Minibinder design against a Telmatospirillum DUF2188 domain

The site on this DUF2188 domain-containing protein from Telmatospirillum poses a mixed chemical problem. An exposed strand edge offers backbone groups that need hydrogen-bond partners, while tryptophans and a valine present nonpolar surface among lysines, acids and amides. A helical binder has its own backbone groups tied up, so its side chains must both satisfy the strand and cover that surface. All structures and outcomes here are computed, and none has been tested in the laboratory.

Target sequence: MPASDWKTITTDDYAADGISTVERAEFGRSTVDIFPCPQNKGKWKYVIDGKVWGWSDDRESAMRDAEVNGWDSEANTLYGRHMRP

Starting design, an 81-residue minibinder: MLSPAQRIVELTGELVSLLIKAASGEMSIKEVEKRANAVLQEMQTEVGKMPEKDKEAAQRTVNGIAKDFNKAADRIEALLQ

The two are predicted to dock like this:
Amino acid sequence: MPASDWKTITTDDYAADGISTVERAEFGRSTVDIFPCPQNKGKWKYVIDGKVWGWSDDRESAMRDAEVNGWDSEANTLYGRHMRP
Amino acid sequence: MLSPAQRIVELTGELVSLLIKAASGEMSIKEVEKRANAVLQEMQTEVGKMPEKDKEAAQRTVNGIAKDFNKAADRIEALLQ
């Protein structure tokens, strides 16, 4: 089972969410961010290439869901490789 | 006055409207994605208002909507290239 290289990143990209730090990983061409959701206590939000994709019940679930959807994202598909850098 | 479930339905209609604007060129894909992020966050707020017994199903629904929207928006972007 490959270990994901998740890193804590300080950013203002999610100021509207009230978040100053996220956990970030890359899966192929996709960049994924996860963080606790202030509006839904106990939930973790995952964002793929700047697009809100979903919420999971805990950090580990968000990591798993973010990885699955990151690889399935437009940036990583054959279609995405032909149409976007 | 709307229930959380009815609010989610209303918000889904807003996402469909955004896709139509993207497809017509009325709104850029980047603007559509930014607006959609806010709409999806509002859906998540409605999930939080629901009785605990309904939250799991509602969460699955909202996640499915987000996925379907993002894939549709990506497809529209590719067709407009």

Target residues are always labelled as such, and all others belong to the binder. The starting design binds through helices 2 and 3 in the model. Asn37 hydrogen-bonds to the backbone of target Gly50 and Val52, Asn70 to that of target Val52, and Asn63 to that of target Trp55. Leu40, Val62, Ala66 and Lys67 cover the nonpolar side chains of this strand, while Lys71 and Asp74 form salt bridges with target Asp72 and Lys51, respectively. Each mutant is made from and compared with the current lead, initially this design.

Mutant 1. Gln59Tyr + Lys67Arg, both in helix 3, gives much lower predicted affinity. Gln59 only grazes target Lys43 and Trp55, whereas the tyrosine lies against both and hydrogen-bonds along the target backbone from Trp55 to Asp57. However, Arg67 loses most of the lysine's contact with target Trp53, and Glu56 ends up near the like-charged target Asp57. Weaker packing and charge repulsion may outweigh the new bonds. The starting design remains the lead.

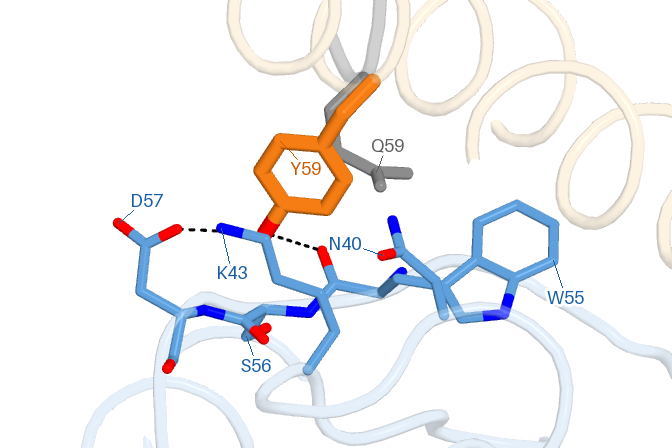
Gln59Tyr near target Lys43, Trp55, Ser56 and Asp57, with the old side chain in gray, the new one in orange and target residues in blue. Each close-up shows one of several predicted models, with close polar atoms joined by dashes; some don't hold up in repeat predictions, and the text doesn't count them.

Mutant 2. Gly48Ser + Ala72Thr is predicted to strengthen binding. In helix 2, serine turns a glancing contact with target Asn40 into a firm one, and Gln41 settles against target Gln39, although Gln44 loses its hydrogen bond to target Asn40. Position 72 in helix 3 has no lasting target contact before or after. A small polar side chain plausibly suits the amide-rich target loop, but the two effects are not separated. Both substitutions are carried forward in the new lead.

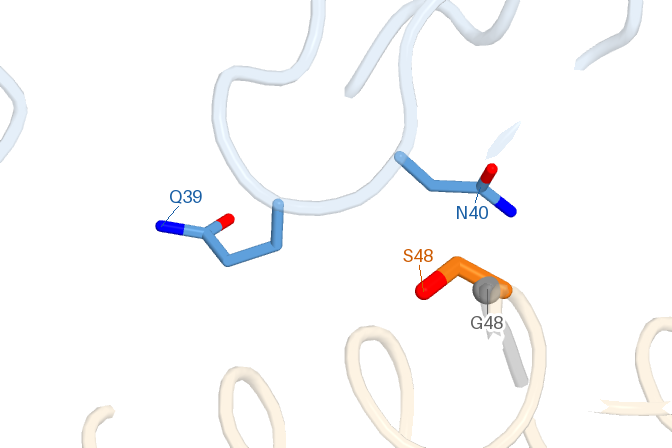
Gly48Ser beside target Gln39 and Asn40.

Mutant 3. With Lys67Ile + Asn70Asp in helix 3, predicted affinity is far lower, and the binder cannot be placed reliably. In the lead, Lys67 rests on target Trp53 and pairs with target Asp72, while Asn70 hydrogen-bonds to the backbone of target Val52. Isoleucine cannot form the salt bridge, and aspartate lacks the amide's hydrogen-bond donor. Either loss could matter.

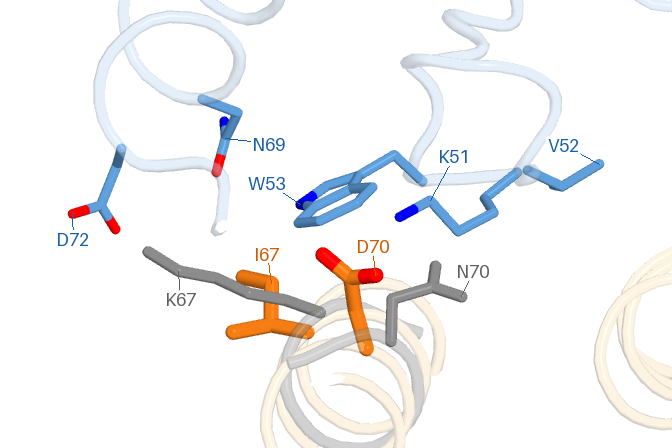
Lys67Ile + Asn70Asp laid onto the earlier design's pose, with target Lys51, Val52, Trp53 and Asp72.

Mutant 4. Asn63Tyr + Lys67Asn is predicted to weaken binding severely, leaving no dependable model of the complex. Asn63 lies over target Gly54 and bonds to the backbone of target Trp55, a close approach that a large ring probably cannot reproduce. One helical turn along, asparagine has neither the reach nor the charge of Lys67.

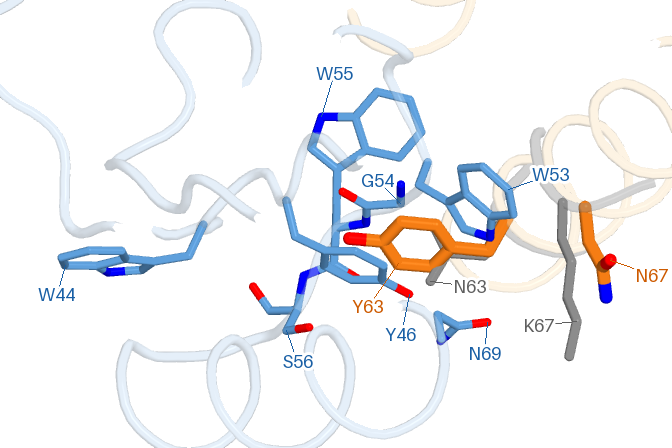
Asn63Tyr + Lys67Asn laid onto the earlier design's pose, near target Trp53, Gly54, Trp55 and Asn69.

Mutant 5. Predicted affinity is much lower for Lys67Pro + Lys71Leu, whose binding mode is uncertain. Both lysines in the lead lay their carbon chains against target Trp53 and pair with target Asp72, and Lys71 also bonds to that aspartate's backbone. The substitutions remove both charges, and proline is likely to disturb helix 3 as well.

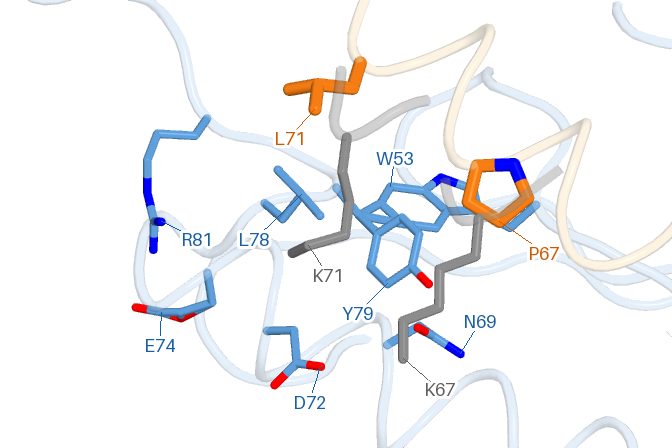
Lys67Pro + Lys71Leu with target Trp53, Asn69 and Asp72.

Mutant 6. Gln44Trp + Asp74Arg sharply lowers predicted affinity, and no reliable arrangement emerges. Gln44 in helix 2 fits among target Gln39, Asn40 and Trp55, where an indole may be too bulky. Arginine at position 74 in helix 3 replaces the salt-bridge partner of target Lys51 with a charge expected to repel it.

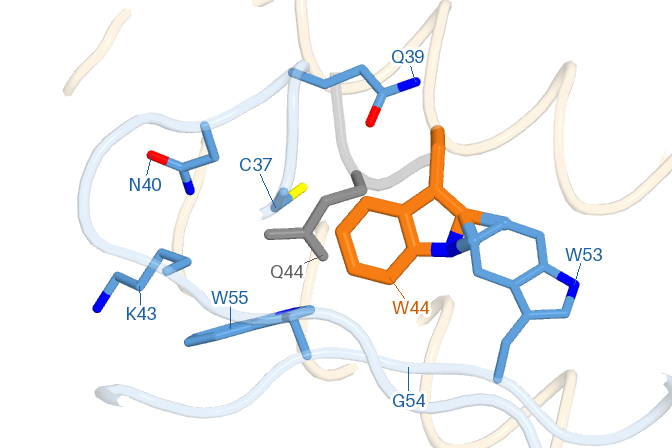
Gln44Trp among target Gln39, Asn40, Lys43 and Trp55.

Mutant 7. Val62Ser + Lys71Val, both in helix 3, is predicted to weaken binding greatly. Serine still touches target Trp55, as the valine does. Val71, however, only brushes target Trp53 and Asn76, and the lysine's bonds to target Asp72 are gone. Val47 and Gln59 gain contact with target Trp55, while helix 2 loosens from target Gln39 and Asn40. Losing Lys71 is a plausible cause, though the serine may contribute.

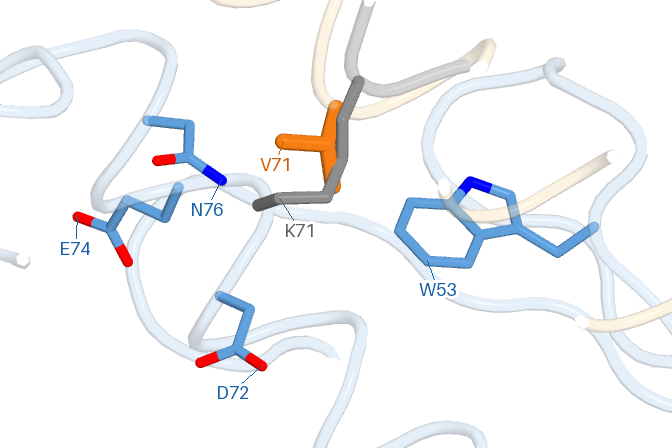
Lys71Val near target Trp53, Asp72, Glu74 and Asn76.

Mutant 8. For Gln44Asn + Asn63His, predicted affinity is far lower and the binder's position is unresolved. Asparagine is one carbon shorter than Gln44 and may no longer span the gap between the target loop and target Trp55. Histidine can form hydrogen bonds, but its ring may not meet the target Trp55 backbone at the angle Asn63 does.

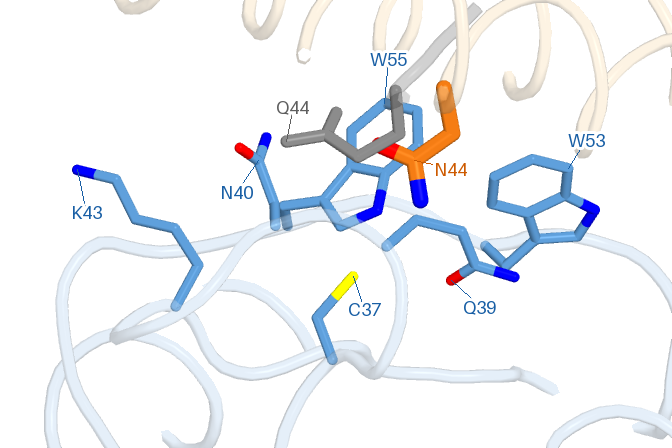
Gln44Asn with target Gln39, Asn40, Lys43 and Trp55.

Mutant 9. Gln44Arg + Gln59Ser is predicted to weaken binding markedly, again without a trustworthy complex. Arginine brings extra length and positive charge to the Gln44 site, in a region that includes target Lys43 and Lys45. In helix 3, serine is probably too short to keep the contact that Gln59 makes with target Lys43.

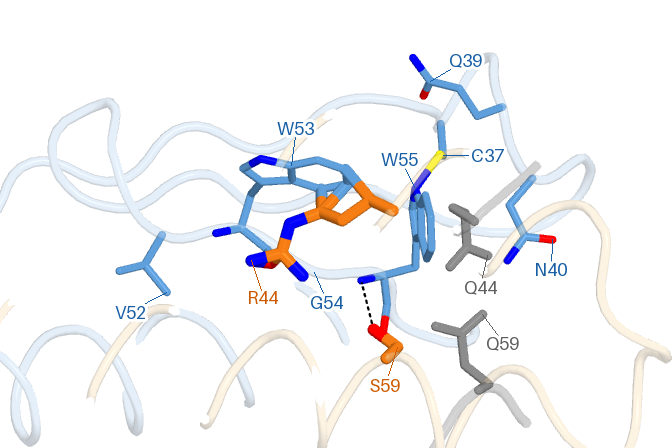
Gln44Arg + Gln59Ser, with target Gln39, Asn40 and Trp55 among the residues drawn.

Mutant 10. Gln41Arg + Lys67Leu has much lower predicted affinity. In helix 2, Arg41 reaches a new salt bridge with target Asp17, but trades the glutamine's hydrogen bond to target Lys45 for a close approach of like charges. Leu67 only skims target Asn69, giving up the lysine's contacts with target Trp53 and Asp72. The new ion pair apparently does not cover these costs.

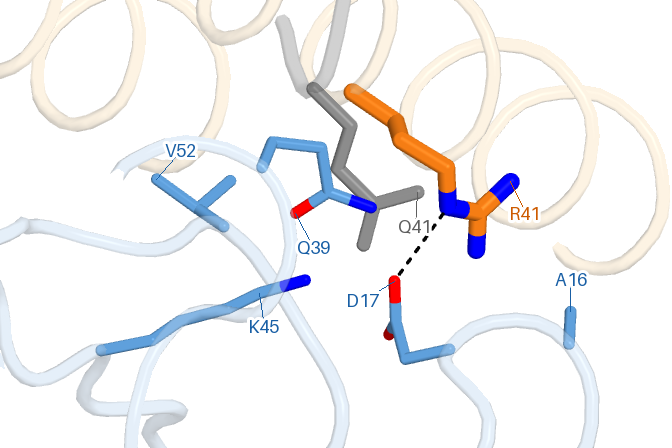
Gln41Arg near target Asp17, Gln39, Lys45 and Val52.

Mutant 11. Predicted affinity falls steeply with Leu40Ile + Gln59Tyr. Isoleucine in helix 2 keeps the leucine's contact with target Val52, and the tyrosine adds target Trp55 to the existing contact with target Lys43. Yet the binder shifts: Gln41 leaves target Gln39 and Lys45, while Gln44 leaves target Asn40 and bonds to target Lys45 instead. The branched isoleucine or the large ring may displace helix 2. Tyr59 also occurs in mutant 1, which raises suspicion without isolating it.

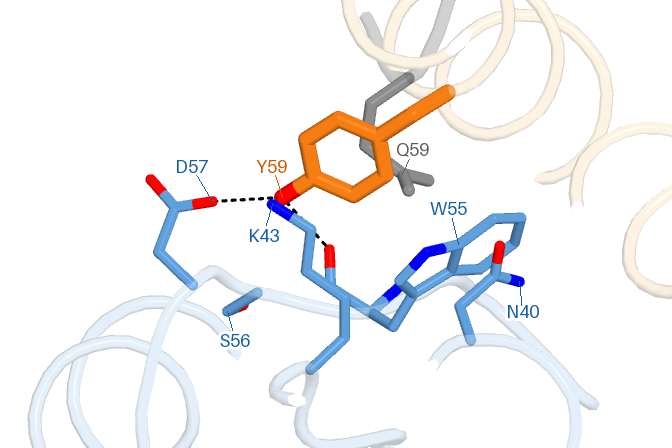
Gln59Tyr in this mutant, with target Asn40, Lys43, Trp55 and Asp57.

Mutant 12. Predicted affinity is higher with Gln41Asn + Val62Ala. The shorter amide in helix 2 gives up contact with target Val52 but stays against target Gln39 and keeps the hydrogen bond to target Lys45. Alanine in helix 3 has little contact with target Trp55, which now meets Leu40 and Ala66. The smaller side chains may let the helices seat differently around this ring, though neither can be credited alone. This becomes the current lead, retaining Ser48 and Thr72.

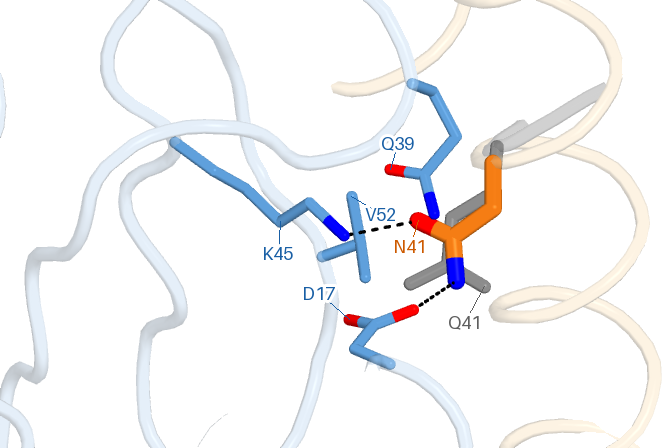
Gln41Asn with target Asp17, Gln39, Lys45 and Val52.

Mutant 13. Gln44Phe + Arg75Val is predicted to weaken binding substantially. Phenylalanine keeps the glutamine's neighbours and adds target Cys37 and Lys43, and Ser48 and Gln59 gain hydrogen bonds. In helix 3, Val75 loses the arginine's contact with target Tyr79. The broader contact at position 44 does not explain the drop; a nonpolar ring may suit this polar loop poorly, or the loss at target Tyr79 may dominate.

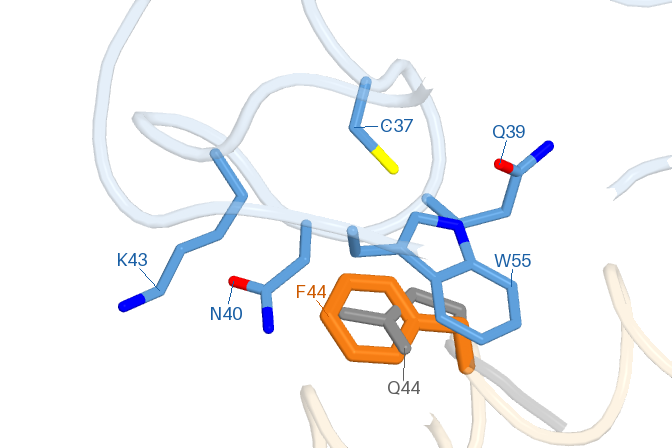
Gln44Phe among target Cys37, Gln39, Asn40, Lys43 and Trp55.

Mutant 14. Asn63Phe + Arg75Lys leaves predicted affinity far lower. Phenylalanine covers target Gly54 and Trp55 but cannot make the asparagine's backbone hydrogen bond, and Ala66 comes away from target Trp53. Lys75 keeps the charge yet loses target Tyr79, which hints that arginine's flat guanidinium group suits that ring. New contacts from Gln44 and Ser48 to the target loop do not appear to compensate.

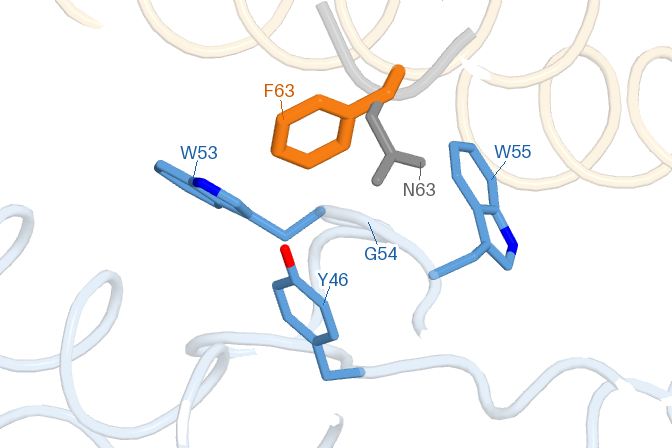
Asn63Phe near target Tyr46, Trp53, Gly54 and Trp55.

Mutant 15. Glu77Asp + Gln81Lys leaves predicted affinity about the same. Position 77 in helix 3 makes no persistent target contact with either acid, and the terminal lysine loses only a faint contact of Gln81 with target Arg84. Both sit outside the main interface, which probably explains the tolerance. Neither is carried forward.

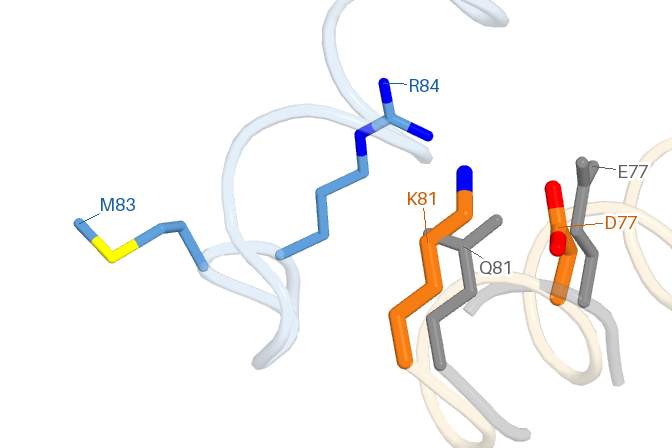
Glu77Asp + Gln81Lys with target Met83 and Arg84.

Mutant 16. With Gln44Glu + Asp74Glu, predicted affinity is essentially unchanged. Glu44 has the shape of glutamine, keeps its neighbours and adds a hydrogen bond to target Asn40. Glu74 preserves the salt bridge to target Lys51, reaches target Trp53 and Thr77, and bonds to target Ser73 and Asn76. Conserved shape at one position and conserved charge at the other seem sufficient, but the extra contacts bring no evident gain. The lead stays as it is.

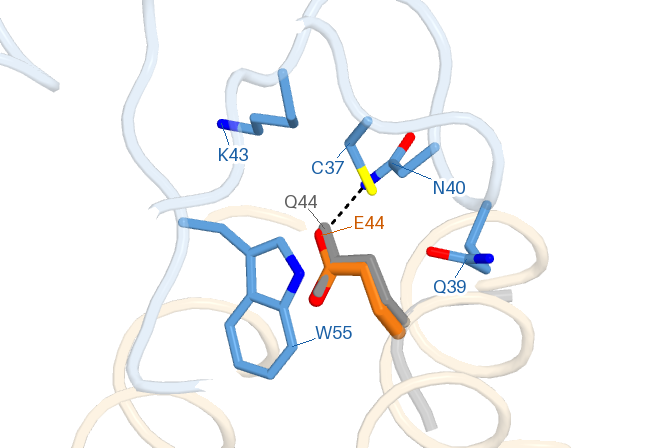
Gln44Glu among target Gln39, Asn40, Lys43 and Trp55.

Mutant 17. Leu40Tyr + Glu77Asp is predicted to weaken binding. Tyrosine touches target Val52 and Trp55 just as leucine does, but the surroundings rearrange: Gln44 moves from target Gln39 toward target Cys37, and Lys67 replaces Ala66 against target Trp53. Asp77 remains away from the target and is tolerated in mutant 15, so the bulkier residue at position 40 is the likelier cause.

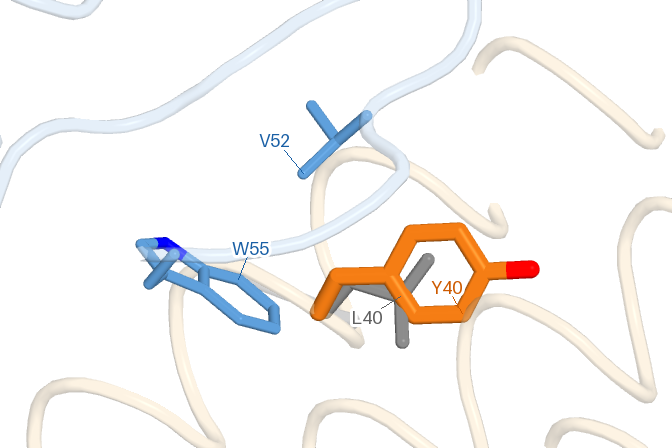
Leu40Tyr against target Val52 and Trp55.

The best design overall is mutant 12, carrying Gln41Asn + Gly48Ser + Val62Ala + Ala72Thr. Its predicted affinity is much higher than that of the starting design, and its interface is modelled with confidence.

Final sequence: MLSPAQRIVELTGELVSLLIKAASGEMSIKEVEKRANAVLNEMQTEVSKMPEKDKEAAQRTANGIAKDFNKTADRIEALLQ

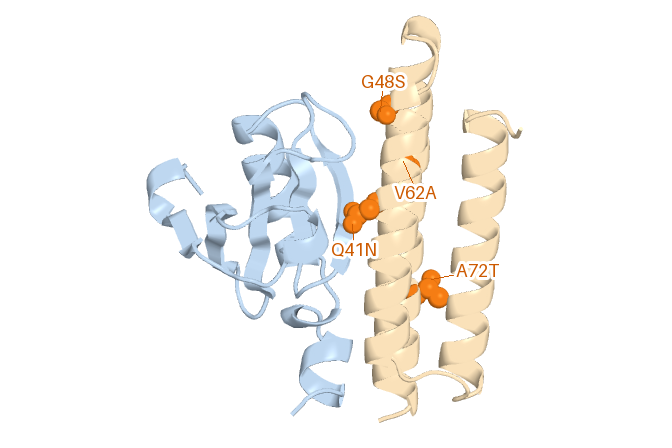
The whole final complex, with the target in pale blue, the binder in pale orange and side chains that differ from the start as orange spheres.

Because every mutant pairs two substitutions, preferences at single positions are inferences. The predictions favor small amides facing the target strand, with Asn37, Asn63 and Asn70 bonding to its backbone. They favor modest nonpolar side chains over target Val52, Trp53 and Trp55, namely Leu40 and Ala66, with alanine nearby at position 62. Toward target Gln39, Asn40 and Lys45, they favor polar residues of fitting length: Asn41, glutamine or glutamate at 44, and Ser48, with Gln59 against target Lys43.

Around the edge, the predictions favor an acid at 74 for target Lys51, Lys71 for target Trp53 and Asp72, and Arg75 for target Tyr79. Lys67 is also worth keeping: it has no steady contact in the final model, but every mutant replacing it has much lower predicted affinity. Positions 77 and 81 appear tolerant. The changes to avoid are aromatic rings at 40, 44, 59 and 63, arginine at 41, 44 or 74, and loss of the backbone-binding amides, even when the replacement touches more of the target.